# Reading a binder interface on melanoma-associated antigen D4

The target is melanoma-associated antigen D4 from Tephritidae, possibly a single domain of it. Its binding site is a largely hydrophobic surface of helices bordered by loops, approached here by a 67-residue helical minibinder. All structures are computed, so every effect on binding is a prediction rather than a measurement.

Target: MEDEEKLTQCRNALLVFVINNIENKLPIKEEEMREILGKDKALLKECLPSVIQTLKKVYGIVLQRVPDTRKYICYSQLSASSTAEYDLEQIRHLTLLFVILSYLLMKDCRVDEDQLFNFLKGLRIDIDEEHTYFTGNLRKLICETFVKQLYLKREKSDSETDMETRYLFSWGYRATIEFPPKDVLQQTAGILGKEARDFVSIYNKYCSNDNNEEPMAVD

Starting binder: MSKFSLLMAVLQLAGKNENAPDQELKDKVEKLLEKYLSGEKVEYYKDPMKQAALIIMQFKKVMKKIL

Co-folded model of the target and the binder:
Amino acid sequence: MEDEEKLTQCRNALLVFVINNIENKLPIKEEEMREILGKDKALLKECLPSVIQTLKKVYGIVLQRVPDTRKYICYSQLSASSTAEYDLEQIRHLTLLFVILSYLLMKDCRVDEDQLFNFLKGLRIDIDEEHTYFTGNLRKLICETFVKQLYLKREKSDSETDMETRYLFSWGYRATIEFPPKDVLQQTAGILGKEARDFVSIYNKYCSNDNNEEPMAVD
Amino acid sequence: MSKFSLLMAVLQLAGKNENAPDQELKDKVEKLLEKYLSGEKVEYYKDPMKQAALIIMQFKKVMKKIL
Repeated sequence: MEDEEKLTQCRNALLVFVINNIENKLPIKEEEMREILGKDKALLKECLPSVIQTLKKVYGIVLQRVPDTRKYICYSQLSASSTAEYDLEQIRHLTLLFVILSYLLMKDCRVDEDQLFNFLKGLRIDIDEEHTYFTGNLRKLICETFVKQLYLKREKSDSETDMETRYLFSWGYRATIEFPPKDVLQQTAGILGKEARDFVSIYNKYCSNDNNEEPMAVD
Repeated sequence: MSKFSLLMAVLQLAGKNENAPDQELKDKVEKLLEKYLSGEKVEYYKDPMKQAALIIMQFKKVMKKIL
């Protein structure tokens, strides 16, 4: 039928679009998907569920809606790839993301931008100095790139400052998916020589679900 | 998850056996990190896993003071 042929064309166009955009880690706007479909943009609702299924089953790519938005993120599931597949810059970015996300998790609140930068300075990572350890502009990486990729959330402070604007950092949606808070807590606790359950408030918040919180070996 | 697996490899390289970190190893790693951050050439500068390990060791030190 002509309608099924058109649906197949739309699905294939969306598949190619998503696959070509996975590496930049930017959210995909629903509007962008409609633009890909052009005249057939009304078919997006019918095509998208099949595209999501195909991406997952055939390509190992999850396409997932960001809650309460008209945006989607995509990420690759673990494909048995080793650390040999990551280049130098990816390892540096993952390390930076980990220490930031762990710090935010353990503070258990939104963190002032100055406080975050002071924490990083304690790691000898000065945002405004050029280092051979990190290539490029660290301020842009943290305040723009990671925010645009939804690893971090950067918000204006609610408190009214007479002289200056203040920003607060917290976990972004992509971080909650790619770095599950439960696992980050376990690793951070291990680094500190403790266990995740030793951080009671945080443990109860992220590891305490209705039925998944209680360990089987409770004697 | 491939990204979390890479992070696990970085953490293991950092020697995150939190029970009894070797003070001599920690001193060597801190010295290399100071050289690296000062802009001096370090022979292992191009090894991203060792660089990440140095950051994780300093992270442990800082977090113990904050928490």

Each round is compared with the best design so far, called the reference. Swapped residues belong to the binder, and the residues they touch belong to the target.

## The helical face and its edges

Q: Met1 grazes Glu178, and Leu11 rests on Phe98, Gln187 and Ile191. What happens to binding with methionine 1 to glutamine and leucine 11 to phenylalanine?

A: Predicted binding improves, making this the reference. Gln1 has no steady contact, while Phe11 meets Phe98 and Ile191. A ring may suit that hydrophobic patch, but neither swap is tested alone.

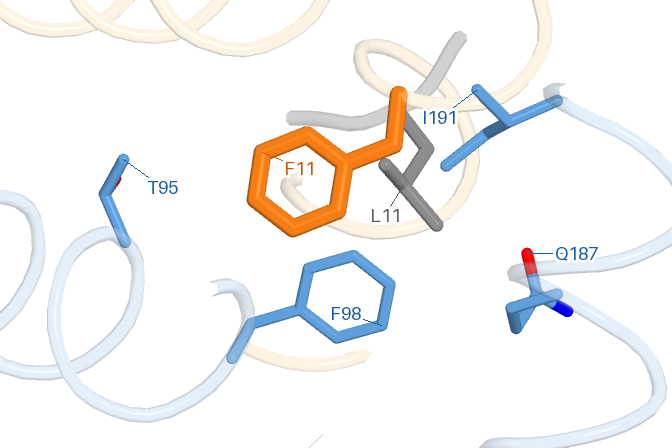
Leucine 11 to phenylalanine near Thr95, Phe98, Gln187 and Ile191, with the old side chain gray, the new one orange and target residues blue. Dashes in these pictures mark polar contacts in a single prediction; only those that persist from model to model count as bonds in the text.

Q: Lys60 lies against Ile191. With lysine 60 to leucine, is binding tightened or loosened?

A: Greatly loosened, by the prediction, and the model cannot place the binder reliably. Perhaps this spot needs lysine's reach or polar tip.

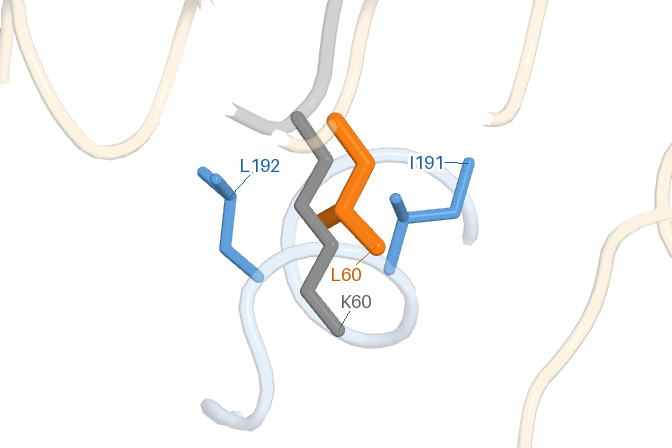
Lysine 60 to leucine beside Ile191 and Leu192.

Q: Pro21 has no steady partner, and Gln51 leans on Tyr133. How would you rate proline 21 to glutamate with glutamine 51 to glycine?

A: Predicted to be beneficial, so both enter the reference. Glu21 stays clear of the target and Gly51 only brushes Tyr133. Removing the side chain might give that ring room, though either swap could be responsible.

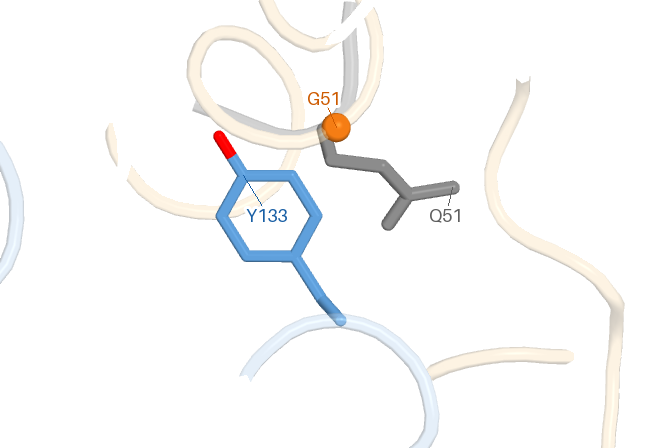
Glutamine 51 to glycine beside Tyr133.

Q: Leu6 touches Tyr86, Ile91 and Leu94, and Met49 touches Tyr86 and Ile91. Do leucine 6 to phenylalanine and methionine 49 to glutamine gain affinity?

A: No, predicted affinity falls. Phe6 reaches Thr83 but leaves Leu94, and Gln49 trades its packing for a hydrogen bond to Thr83. The lost hydrophobic contact may outweigh the new bond.

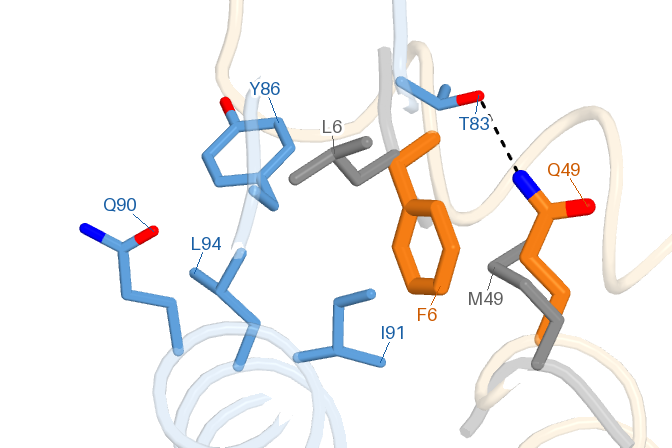
Leucine 6 to phenylalanine and methionine 49 to glutamine near Thr83, Tyr86, Ile91 and Leu94.

## The loop around Tyr133 and the pocket at Phe119

Q: Lys41 forms a salt bridge with Glu130 and touches Thr132. What follows from lysine 41 to glutamate?

A: Predicted binding deteriorates. Glu41 merely skims Arg124, and reversing the charge removes the bridge, a likely cause.

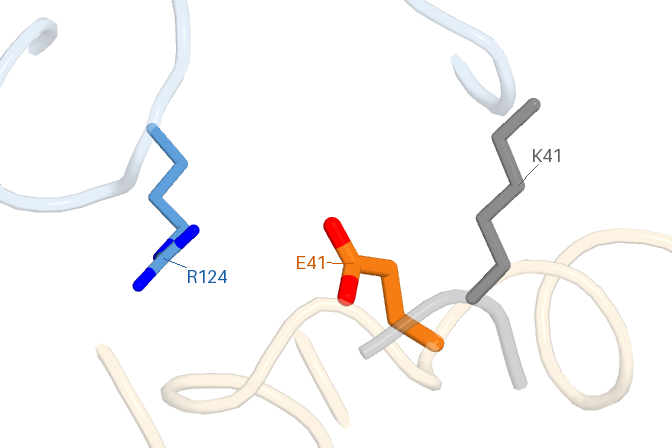
Lysine 41 to glutamate near Arg124, with the old binder laid onto the new pose.

Q: Tyr44 has no steady contact, while Phe59 nestles among Phe98, Val99, Ser102, Phe119, Leu123 and Ile191. Do tyrosine 44 to arginine and phenylalanine 59 to leucine tighten or loosen binding?

A: They loosen it sharply in the model. Arg44 gains a salt bridge to Glu130 and backbone hydrogen bonds, but Leu59 loses Ser102 and Ile191. An underfilled pocket is plausible, though the swaps are not separated.

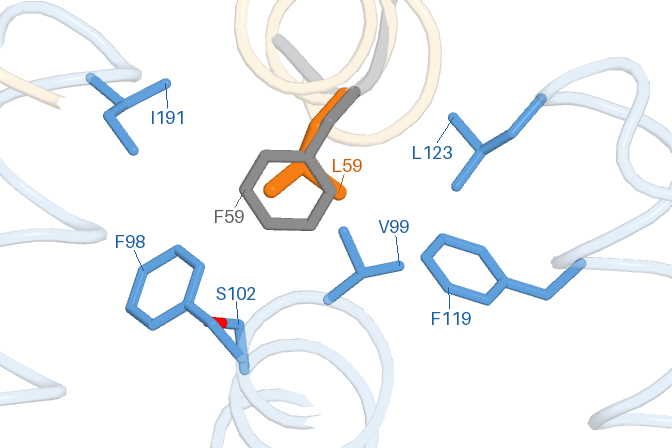
Phenylalanine 59 to leucine among Phe98, Val99, Ser102, Phe119, Leu123 and Ile191.

Q: Ser2 grazes Ser79, and Lys41 pairs with Glu130. How do serine 2 to aspartate and lysine 41 to arginine rate?

A: Harmful, the prediction says. The binder shifts, and neither new residue holds a contact. Positive charge alone evidently does not guarantee the bridge, although Asp2 may share the blame.

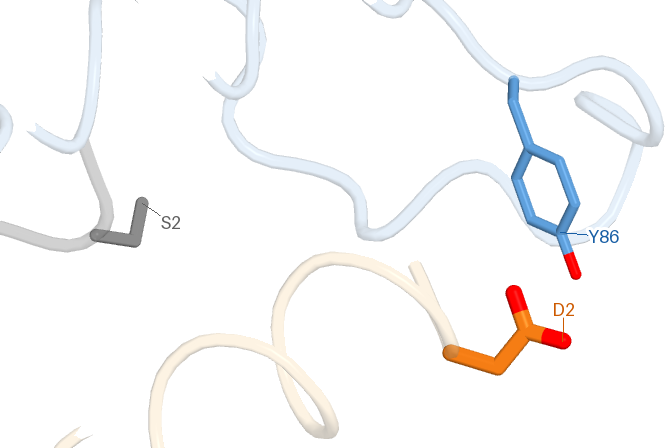
Serine 2 to aspartate near Tyr86, with the old binder laid onto the new pose.

Q: Tyr36 touches Leu123, Arg124 and His131, hydrogen bonding to His131 and the Leu123 backbone. Does tyrosine 36 to glutamate raise affinity?

A: No, predicted affinity is about unchanged, and the reference stands. Glu36 keeps none of those contacts. New packing by binder Val42 on Thr132 and binder Tyr45 on His131 may compensate.

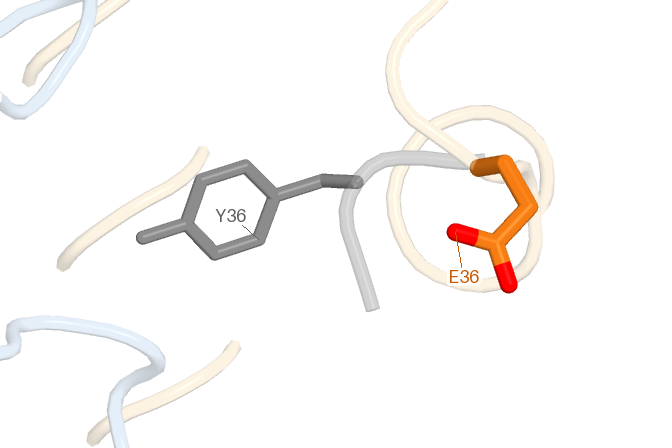
Tyrosine 36 to glutamate, with the old binder laid onto the new pose and no target residue close enough to draw.

Q: Tyr44 makes no lasting contact. What does tyrosine 44 to phenylalanine do to binding?

A: Predicted binding weakens, even though Phe44 now lies against Thr132 and Tyr133. Its contacts do not explain the decline.

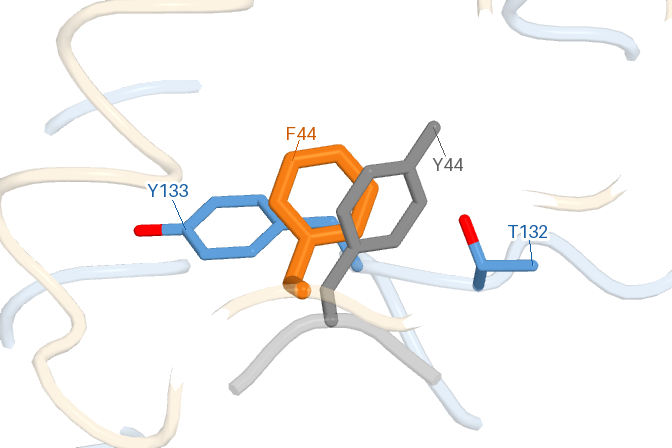
Tyrosine 44 to phenylalanine beside Thr132 and Tyr133.

Q: Tyr36 hydrogen bonds to His131 and the Leu123 backbone. Is binding tighter or looser with tyrosine 36 to phenylalanine?

A: Looser, as modelled. Phe36 loses touch with the target, and binder Leu6 leaves Ile91 and Leu94. Glutamate also forfeited the hydrogen bonds without a penalty, so their loss alone cannot explain this.

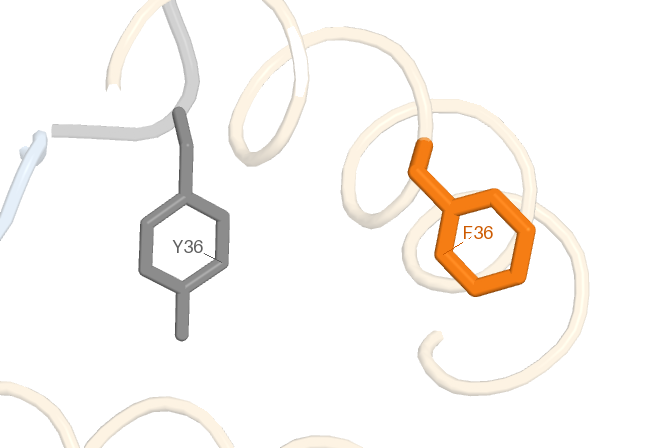
Tyrosine 36 to phenylalanine, with the old binder laid onto the new pose and no target residue close enough to draw.

## The hydrophobic center

Q: Phe11 covers Phe98, Gln187 and Ile191, and Phe59 occupies the pocket at Phe119. How would you rate phenylalanine 11 to leucine with phenylalanine 59 to valine?

A: Very harmful, by prediction, with no dependable pose. Shrinking two neighbors of Phe98 together probably leaves the center poorly filled.

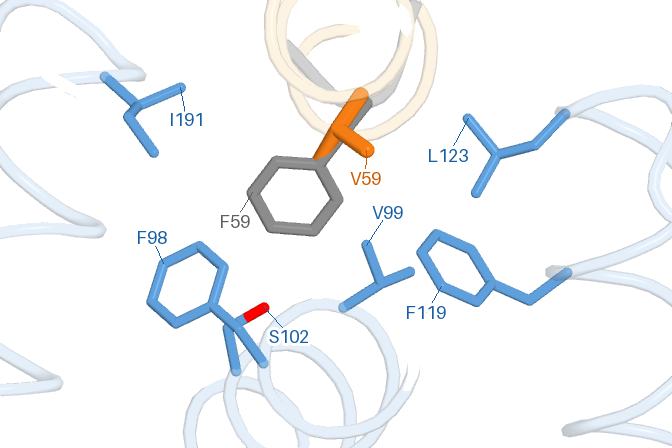
Phenylalanine 59 to valine among Phe98, Val99, Ser102, Phe119, Leu123 and Ile191.

Q: Phe4 touches Phe179, Asp183 and Val184, and Ile55 touches Thr95, Tyr133 and Phe134. Is affinity gained with phenylalanine 4 to tyrosine and isoleucine 55 to leucine?

A: No, predicted affinity drops steeply. Tyr4 adds Phe98, while Leu55 exchanges Tyr133 and Phe134 for Leu123 and Ile125. Either the altered branching or a hydroxyl near hydrophobic residues could be costly.

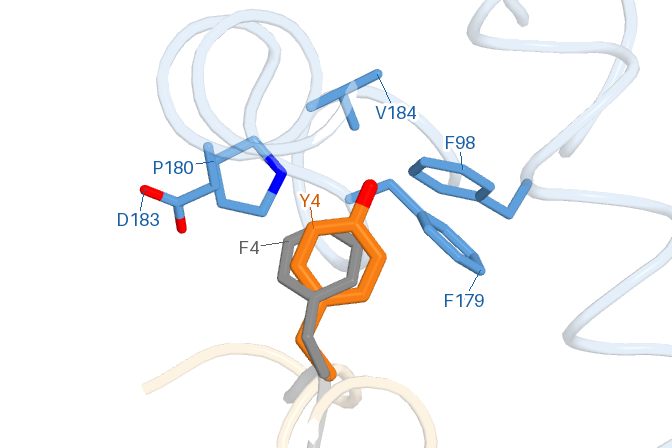
Phenylalanine 4 to tyrosine near Phe98, Phe179, Asp183 and Val184.

Q: Ala52 sits on Thr95, and Phe59 fills its pocket. What happens with alanine 52 to methionine and phenylalanine 59 to leucine?

A: Predicted binding deteriorates badly. Met52 adds Leu94 and a backbone hydrogen bond to Tyr133, but Leu59 again loses Ser102 and Ile191. Every design that shrinks Phe59 fares much worse, which implicates it, although each carries another swap.

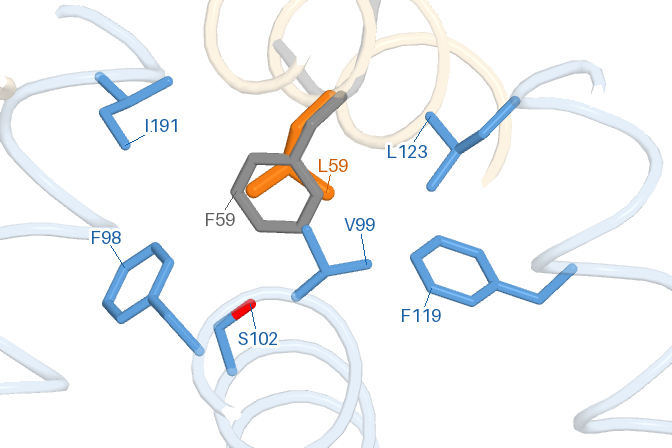
Phenylalanine 59 to leucine among Phe98, Val99, Ser102, Phe119, Leu123 and Ile191.

Q: Lys3 touches Glu178, and Met63 lies among Tyr103, Met106 and Phe119. Do lysine 3 to asparagine and methionine 63 to lysine tighten or loosen binding?

A: The model loosens it greatly and finds no trustworthy placement. Burying a charge among methionine's hydrophobic neighbors is a likely cause, though Asn3 may contribute.

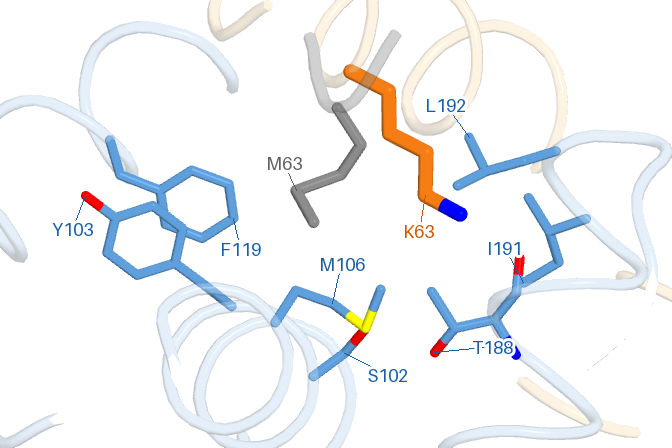
Methionine 63 to lysine near Tyr103, Met106 and Phe119, with the variant laid onto the earlier design's pose.

## The stretch from Tyr86 to Phe98

Q: Pro48 touches Tyr86, Leu88 and Ile91, with a backbone hydrogen bond to Tyr133. How does proline 48 to valine rate?

A: Highly beneficial in the prediction, and it joins the reference. Val48 leaves Tyr86, keeps the other contacts and adds packing on Arg92 and Tyr133. The binder shifts, letting its Gln12 hydrogen bond to Gln187. Valine may fit better, and it restores a backbone NH that could steady the helix.

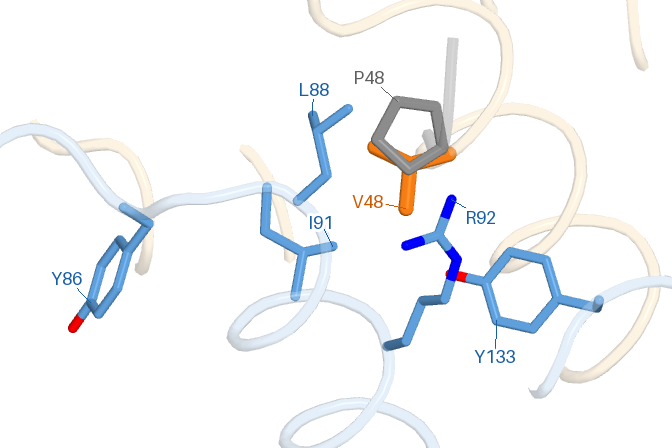
Proline 48 to valine among Tyr86, Leu88, Ile91, Arg92 and Tyr133.

Q: Phe11 now touches Thr95, Phe98 and Ile191. Is phenylalanine 11 to histidine a gain-of-affinity swap?

A: No, predicted affinity holds about level, and Phe11 stays. His11 loses Thr95 but keeps Phe98 and Ile191, suggesting that a more polar ring can serve here.

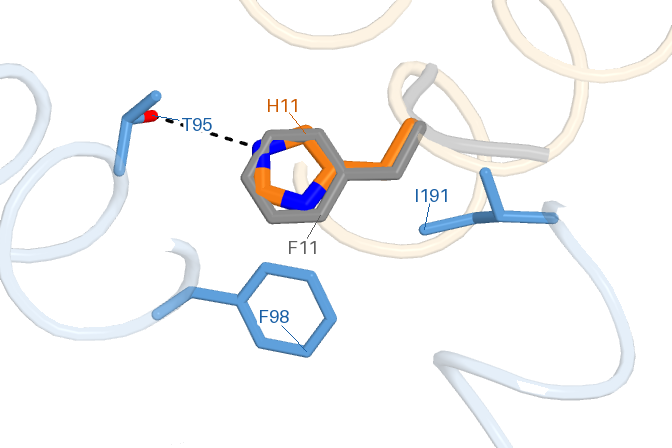
Phenylalanine 11 to histidine near Thr95, Phe98 and Ile191.

Q: Tyr44 now rests on Leu88, and Ala52 on Thr95. What happens with tyrosine 44 to isoleucine and alanine 52 to glycine?

A: Predicted binding stays roughly level, and the reference remains. Ile44 meets Tyr86, while Gly52 just skims Thr95 and Tyr133. Both positions may be tolerant, or their effects may cancel.

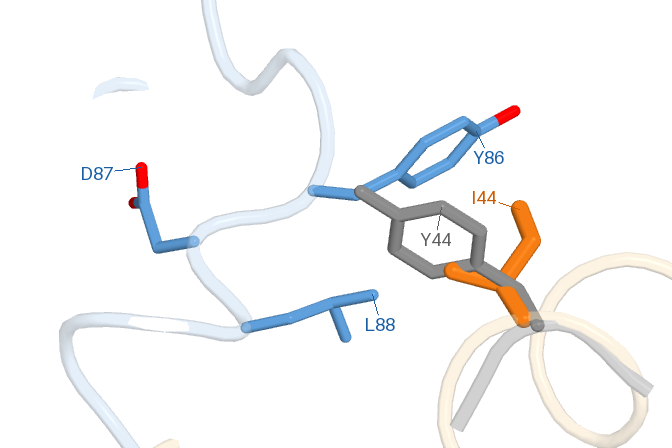
Tyrosine 44 to isoleucine near Tyr86, Asp87 and Leu88.

## What the target wants

The best design carries Gln1, Phe11, Glu21, Val48 and Gly51. It is predicted to bind far better than the start, with a confidently modelled interface.

Final binder: QSKFSLLMAVFQLAGKNENAEDQELKDKVEKLLEKYLSGEKVEYYKDVMKGAALIIMQFKKVMKKIL

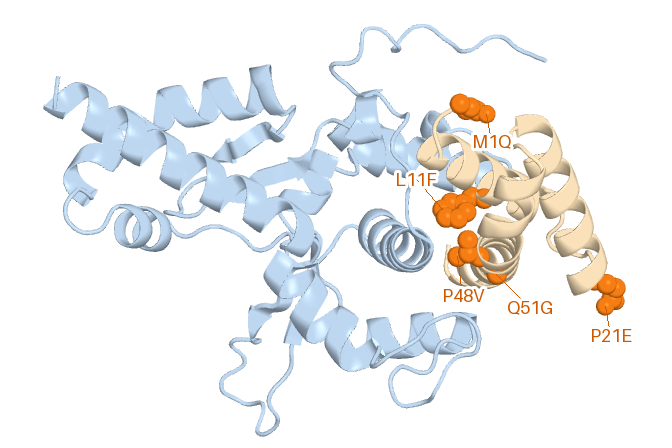
The final complex, with the target pale blue, the binder pale orange and side chains that differ from the start as orange spheres.

The predictions favor a hydrophobic core on the binder: Phe59 in the pocket at target Val99 and Phe119, Met63 against Tyr103 and Met106, Ile55 against Tyr133 and Phe134, and a ring at 11 over Phe98 and Ile191. Valine at 48, against target Leu88 and Ile91, is the clearest single gain.

At the rim, they favor keeping binder Lys60, which hydrogen bonds to the Ile191 backbone in the final model, and Lys41, which there pairs with target Glu85. They argue against leucine at binder position 60, glutamate at 41 and phenylalanine at 36 or 44. Less certainly, since the swaps come in pairs, they argue against shrinking 59 or charging 63. Extra contacts at the edge do not by themselves improve predicted binding.